# Nanobody substitutions against a DUF721 protein

The target is a bacterial DUF721 domain-containing protein: MIRANQVMPAVVAEVVRKAPLTPEKVAFAWRLAVGPAIDKATTVRLADNGILYVRAESPAWLAAVRKSTSLIHIRMTDLLGEDTVKKVEFS

The starting nanobody, numbered sequentially along its chain, is: QVQLQESGGGLVQAGGSLRLSCAASGNISGISVMGWYRQAPGKEREFVAGILGGFIAYADSVKGRFTISRDNAKNTVYLQMNSLKPEDTAVYYCAAARLSSVYVYWGQGTQVTVSS

Here is the predicted structure of the unmutated complex.
Amino acid sequence: MIRANQVMPAVVAEVVRKAPLTPEKVAFAWRLAVGPAIDKATTVRLADNGILYVRAESPAWLAAVRKSTSLIHIRMTDLLGEDTVKKVEFS
Amino acid sequence: QVQLQESGGGLVQAGGSLRLSCAASGNISGISVMGWYRQAPGKEREFVAGILGGFIAYADSVKGRFTISRDNAKNTVYLQMNSLKPEDTAVYYCAAARLSSVYVYWGQGTQVTVSS
């Protein structure tokens, strides 16, 4: 379950937001948004059209992530930029 | 307990350069990010530059002029400031943090004054 209030120091958020957009940044932002447990059970990539593709290693992990789609979208947008993540899709 | 000590501030003419250093000591295990903030008189403290693992970021106002680097053997972060402008005048603060805590360690600050 993804927590409603995630703890992160302001300086970490500043570096992530301002760093260049790369696959490594997308993966790191994902870990910050969902936490280590879910990150270990999932993979993500951001397509050029703004779709964030999420794959989970089991249906149970997929269900857990899917329940938090709105919160994930908010957190990923905050870290990657307002126009960067347009939609989250699950596989 | 983490202690941060800045050095390298001073008075410089516009167009000049300064190099700031920040040495971290104490219980530095788990410190994942180091960076620089600055505060001009009457303004809020603002982010300048930071380094988090392989990620490096700059405020837009300093991109291309300032370079951050880290010497892991010395637990020291540097800020090379080139092409300095009067608007860069501020107290510069070193910041350090762990990834999973809201707590930010701060140095006492070093004054940078850029005269025209």

Every structure and outcome here is a computed prediction, not a laboratory measurement.

## The binder's loops around target F28

True or false: changing the binder's F to Y at position 55, S to V at 100 and V to I at 102 weakens predicted binding.

Result: True, greatly. Binder F55 originally rests against target E24, K25 and F28, and V102 against target V7. The mutant has no reliable placement, so its contacts cannot explain the loss.

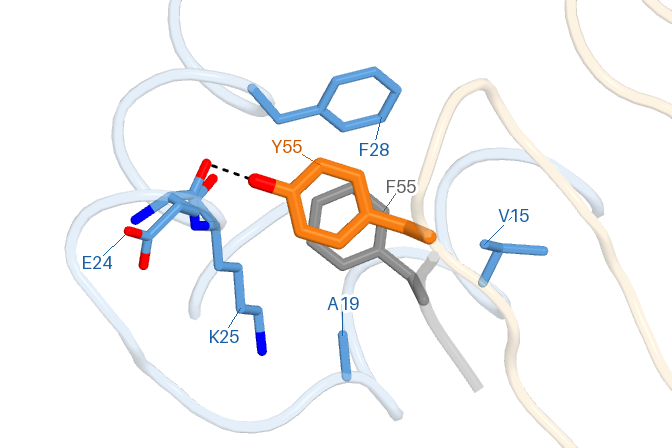
F to Y at 55 near target E24, K25 and F28, with the old side chain gray, the new one orange and target residues blue. Each close-up shows one of several predicted models, with close polar atoms joined by dashes; the text counts only contacts that most of the models share.

What is the predicted effect on binding of Y to K at position 58, L to I at 99 and V to G at 102?

Result: Decline. Binder L99 starts against target V12 and F28. Isoleucine branches nearer the backbone and glycine removes the side chain facing target V7. Either might matter, but the docking is uncertain.

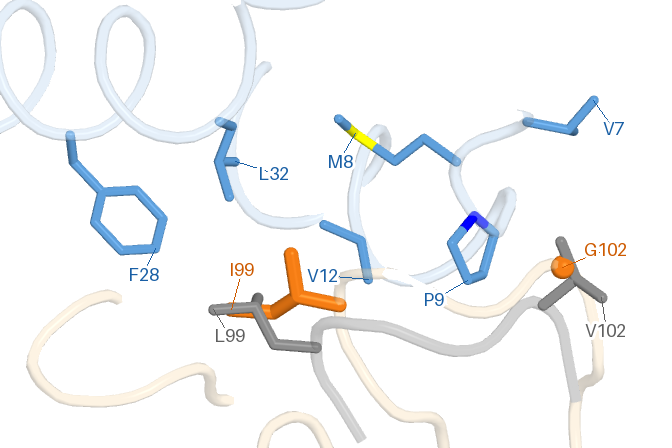
L to I at 99 and V to G at 102 near target V7, V12 and F28.

Do F to W at position 55, A to L at 97 and S to F at 101 improve predicted binding, or are they a liability?

Result: A liability. Binder W55 adds target V15 and A19, L97 adds V12, and F101 reaches V12, F28 and L32. However, the binder shifts, and its F47 leaves target V15 and K18. The extra bulk may displace existing packing.

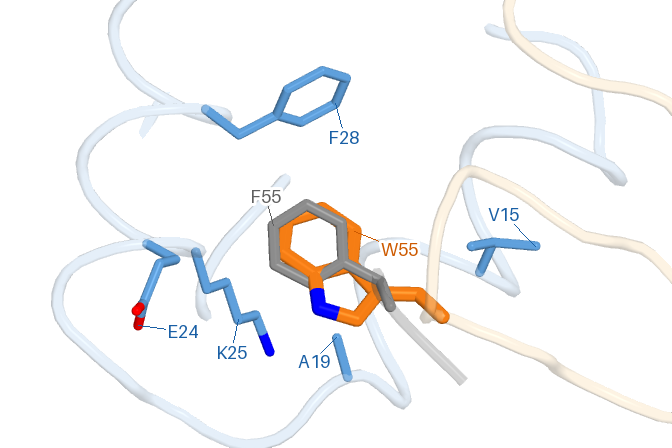
F to W at 55 near target V15, A19 and F28.

Do V to N at position 33, V to I at 102 and Y to R at 103 reduce predicted binding?

Result: Yes, they reduce it. Binder V33 covers target V11 and V12, whereas N33 keeps only V12, and a polar amide probably suits these valines poorly. Binder I102 still meets target V7, while R103 finds no lasting partner.

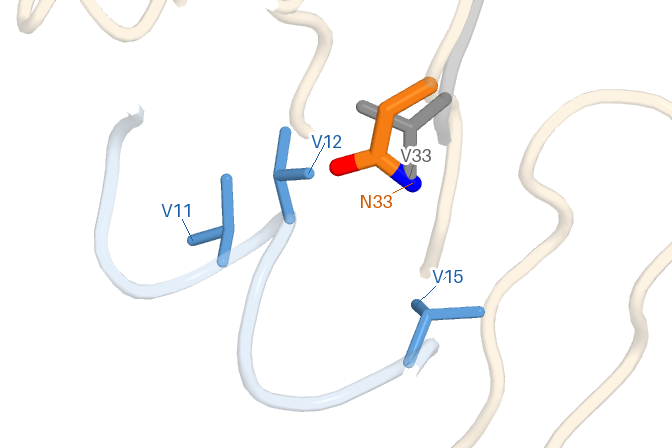
V to N at 33 near target V11, V12 and V15.

Indicate whether I to M at position 51, Y to D at 58 and S to F at 101 raise, lower or preserve predicted binding.

Result: They lower it. The original residues only graze the target and the mutant's position is unresolved, leaving the cause unclear.

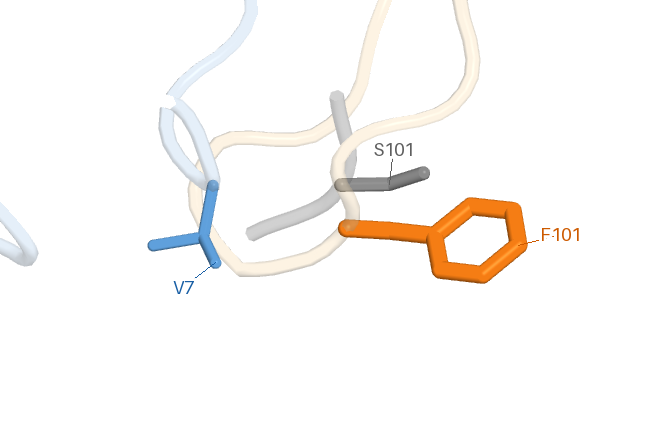
S to F at 101 near target V7.

## CDR2 and the helix bearing target V15

True or false: F to L at position 55, S to A at 100 and S to R at 101 weaken predicted binding.

Result: False; it hardly moves. Binder L55 retains target E24, K25 and F28 and adds A19, suggesting that an aromatic ring is unnecessary here. Binder A100 and R101 stay peripheral. The starting sequence remains the best design so far.

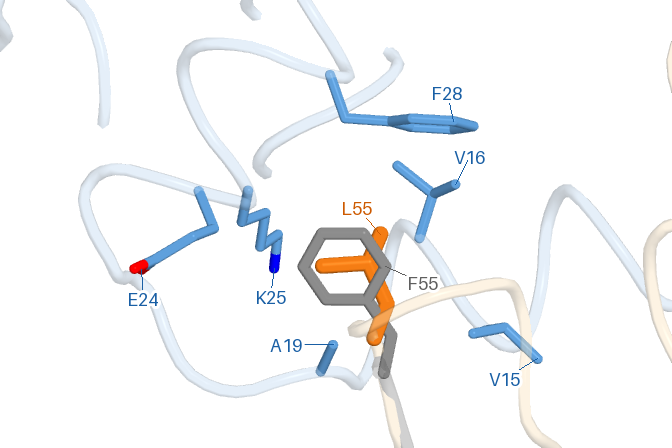
F to L at 55 near target A19, K25 and F28.

What verdict describes the predicted binding effect of A to V at position 57, L to I at 99 and V to A at 102?

Result: Decline. Binder A57 lies against target V15 and K18, where valine may be too large. No dependable complex emerges, as with the earlier I99 mutant, so the blame cannot be assigned.

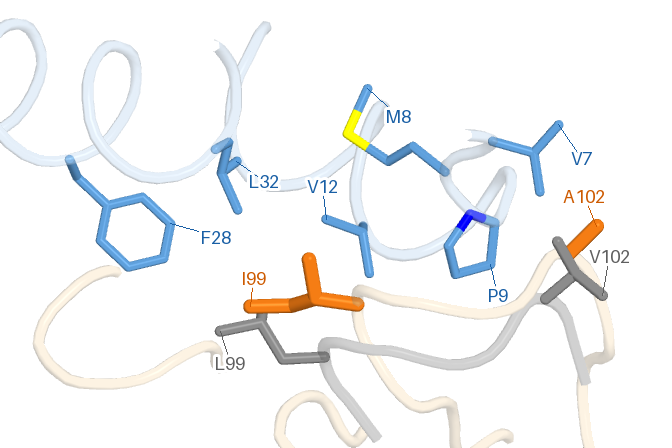
L to I at 99 and V to A at 102 near target V7, V12 and F28.

Are A to Y at position 57, R to M at 98 and V to G at 102 predicted to help binding or hurt it?

Result: They hurt it badly. A ring replacing the binder's small A57 could crowd target V15 and K18, though no trustworthy arrangement is available to show this.

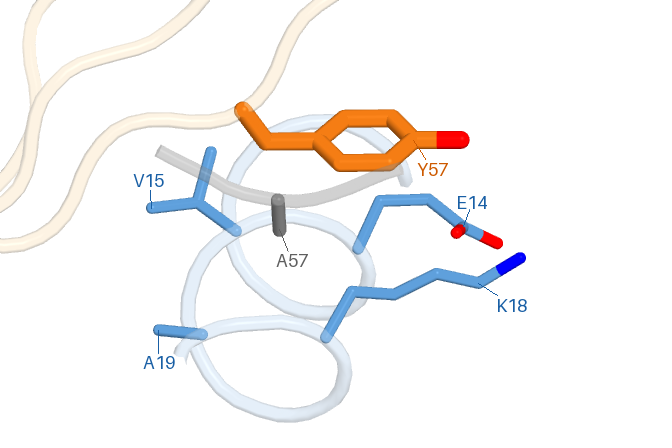
A to Y at 57 near target V15 and K18.

Do G to S at position 53, F to L at 55 and A to G at 57 reduce predicted binding?

Result: No, they increase it, and all are carried forward. Binder L55 again adds target A19, G57 only skims V15, K18 and A19, and S53 has no stable contact. Since L55 appeared in a neutral mutant, the gain may depend on its neighbours, perhaps with glycine giving the loop room to settle.

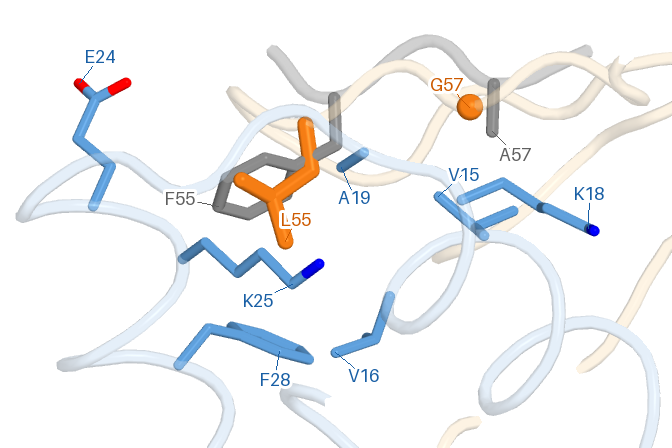
F to L at 55 and A to G at 57 near target V15, A19 and F28.

## CDR3 and the stretch from target P9 to V11

Indicate whether G to N at position 54, S to G at 101 and V to D at 104 raise, lower or preserve predicted binding.

Result: They raise it, making this mutant the best design so far. Binder V104 merely brushed the target, but D104 nestles against P9 and A10 and hydrogen-bonds to the backbone of A10 and V11. Aspartate suits the free backbone NH groups at a helix's start. Binder S53 and the backbone of N54 now hydrogen-bond to target E24, while G101 remains marginal. These bonds plausibly outweigh lost packing on target V7 and V12, though no substitution is tested alone.

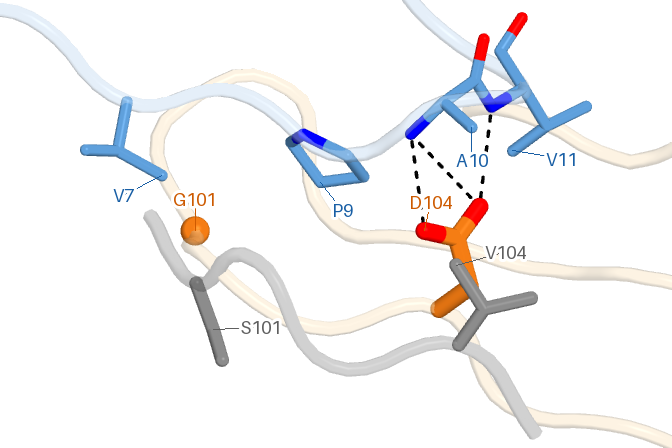
V to D at 104 and S to G at 101 near target P9, A10 and V11.

True or false: G to S at position 35, I to T at 51 and R to N at 98 weaken predicted binding.

Result: False; it stays about level, and the substitutions are not kept. All three positions touch the target lightly. Binder Y37 loses its packing and hydrogen bond with target V11, but A97, D104 and W106 close on that valine, possibly compensating.

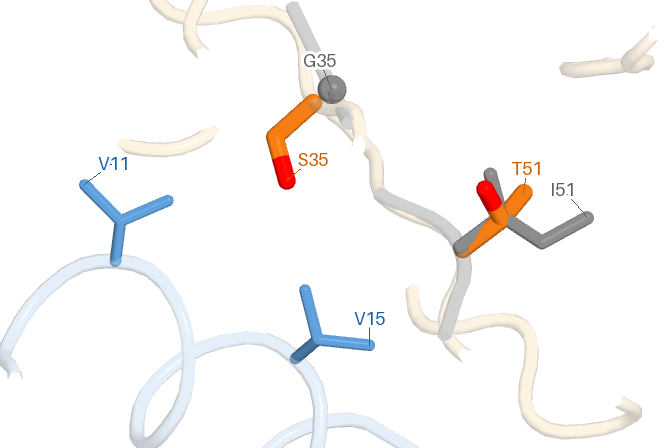
G to S at 35 and I to T at 51 near target V11 and V15.

Give a verdict on the predicted binding effect of G to T at position 57, L to R at 99 and Y to R at 103.

Result: Collapse. In the best design so far, binder L99 lies against target F28, R31 and L32. Arginine would bring positive charge beside R31, and threonine may crowd position 57. Both are inferences, as the mutant docks unconvincingly.

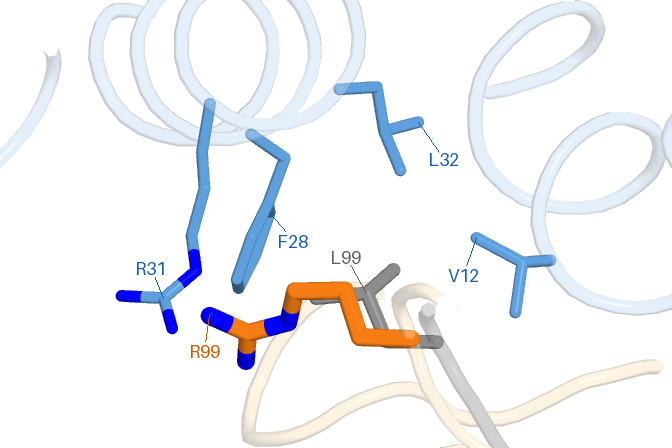
L to R at 99 near target F28, R31 and L32.

Do G to S at position 35, A to G at 95 and Y to G at 103 improve predicted binding, or are they a liability?

Result: A liability. Contacts around target V11 rearrange much as in the neutral S35 mutant, but G95 also gives up the packing that binder A95 makes there, and L55 leaves target V16. Thinner nonpolar cover may explain the decline.

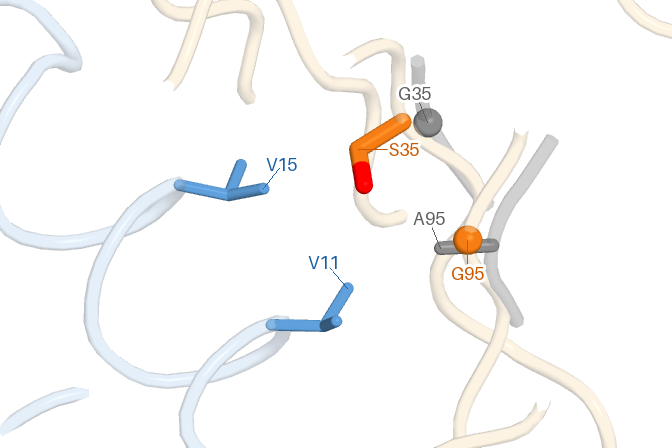
G to S at 35 and A to G at 95 near target V11 and V15.

## CDR2 around target E24

Do L to D at position 52, L to I at 55 and G to M at 101 reduce predicted binding?

Result: Yes, sharply. Binder L52 and L55 both lean on target F28. Aspartate is probably a poor partner for that ring, and isoleucine changes the shape at 55, but no credible complex shows which matters.

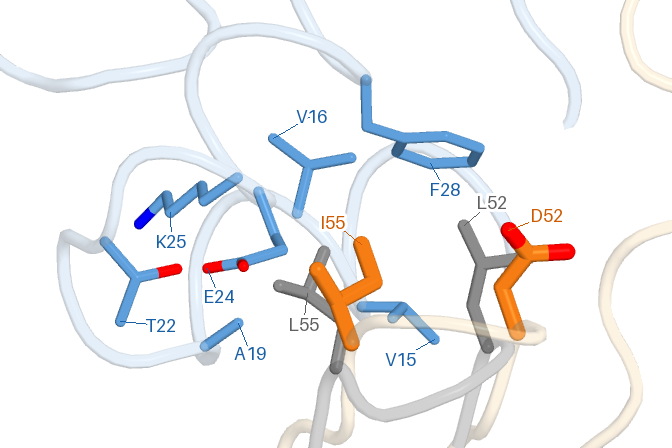
L to I at 55 and L to D at 52 near target V15, E24 and F28.

Indicate whether N to T at position 54, L to E at 55 and L to K at 99 raise, lower or preserve predicted binding.

Result: They lower it greatly. Binder E55 keeps only target F28, losing V16, A19, E24 and K25, and K99 keeps only L32. The hydrogen bonds from binder positions 53 and 54 to target E24 vanish. Charges seem ill suited to both leucine sites.

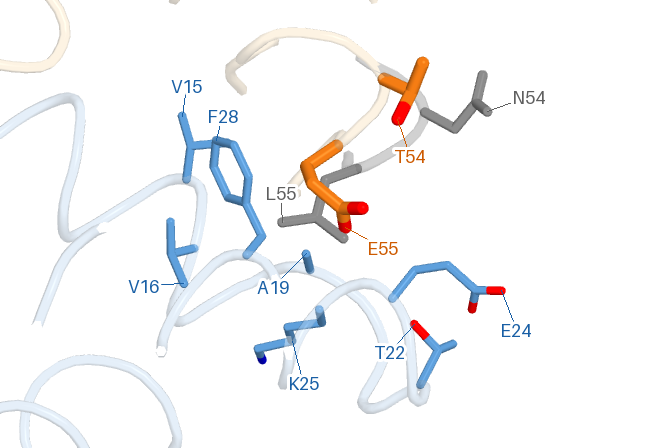
L to E at 55 and N to T at 54 near target E24, K25 and F28.

True or false: N to S at position 54, L to F at 55 and V to E at 102 weaken predicted binding.

Result: True. Binder F55 misses target V16 and A19, which leucine reaches, and neither S53 nor S54 bonds to target E24. These losses look more important than E102, which barely meets the target.

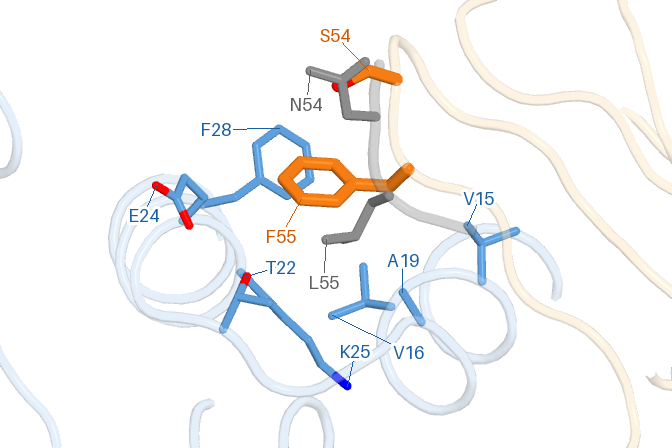
L to F at 55 and N to S at 54 near target V16, A19 and E24.

What is the predicted binding effect of G to M at position 50, L to Y at 55 and I to E at 56?

Result: Collapse. Methionine adds bulk where binder G50 skirts target V15, and tyrosine replaces a well-seated leucine. The earlier Y55 mutant also lacked a settled placement, but neither isolates tyrosine.

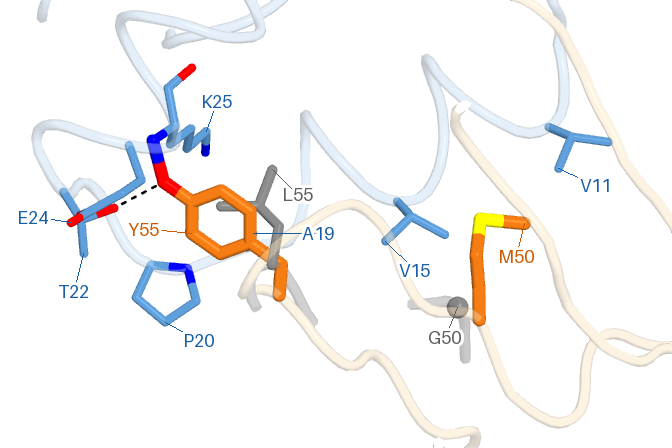
L to Y at 55 and G to M at 50 near target V15, A19 and E24.

Are I to T at position 28, N to G at 54 and V to S at 102 predicted to help binding or hurt it?

Result: They hurt it. Binder position 28 stays clear of the target and 102 stays marginal. The hydrogen bonds to target E24 disappear, as in every mutant replacing N54, so asparagine may hold the loop in a bonding shape. Binder L99 also trades target F28 for V12.

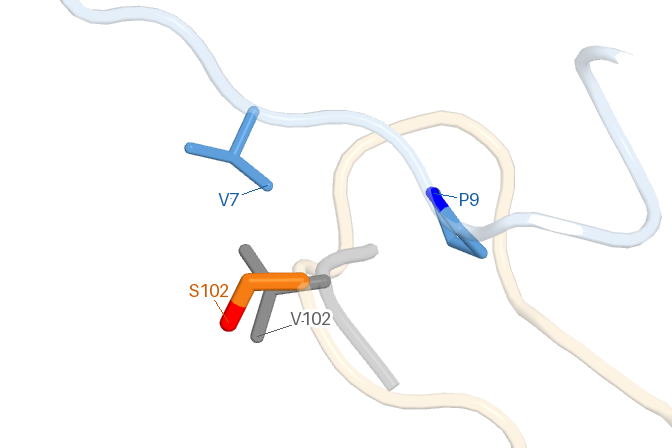
V to S at 102 near target V7 and P9.

## What the target wants

The best design overall carries S53, N54, L55, G57, G101 and D104. It is predicted to bind far better than the start, with moderate confidence in its interface.

Its sequence is: QVQLQESGGGLVQAGGSLRLSCAASGNISGISVMGWYRQAPGKEREFVAGILSNLIGYADSVKGRFTISRDNAKNTVYLQMNSLKPEDTAVYYCAAARLSGVYDYWGQGTQVTVSS

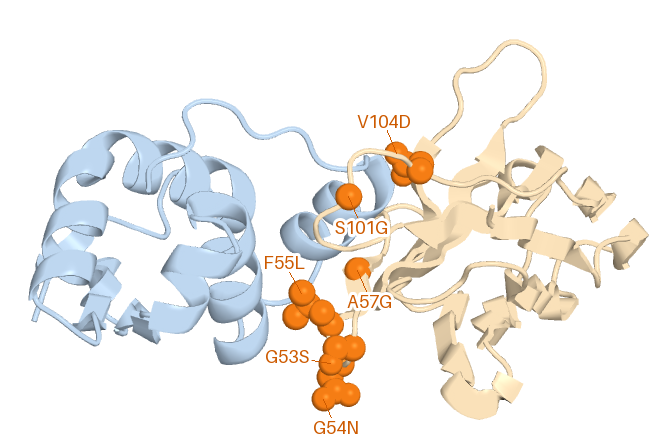
The final complex, with the target pale blue, the binder pale orange and side chains that differ from the start as orange spheres.

The predictions favor nonpolar cover with polar anchors at either end. Binder leucines at 52, 55 and 99 surround target F28. Binder V33, Y37 and A95 cover target V11, A97 meets P9, and F47 lies along E14, V15 and K18. For anchors, they favor binder S53 and N54 at target E24, and D104 at the backbone of target A10 and V11.

They disfavor charges at binder positions 52, 55 and 99, a polar residue at 33, tyrosine or tryptophan at 55, anything larger than alanine at 57, and replacing N54. Because the substitutions come in groups, each preference remains an inference.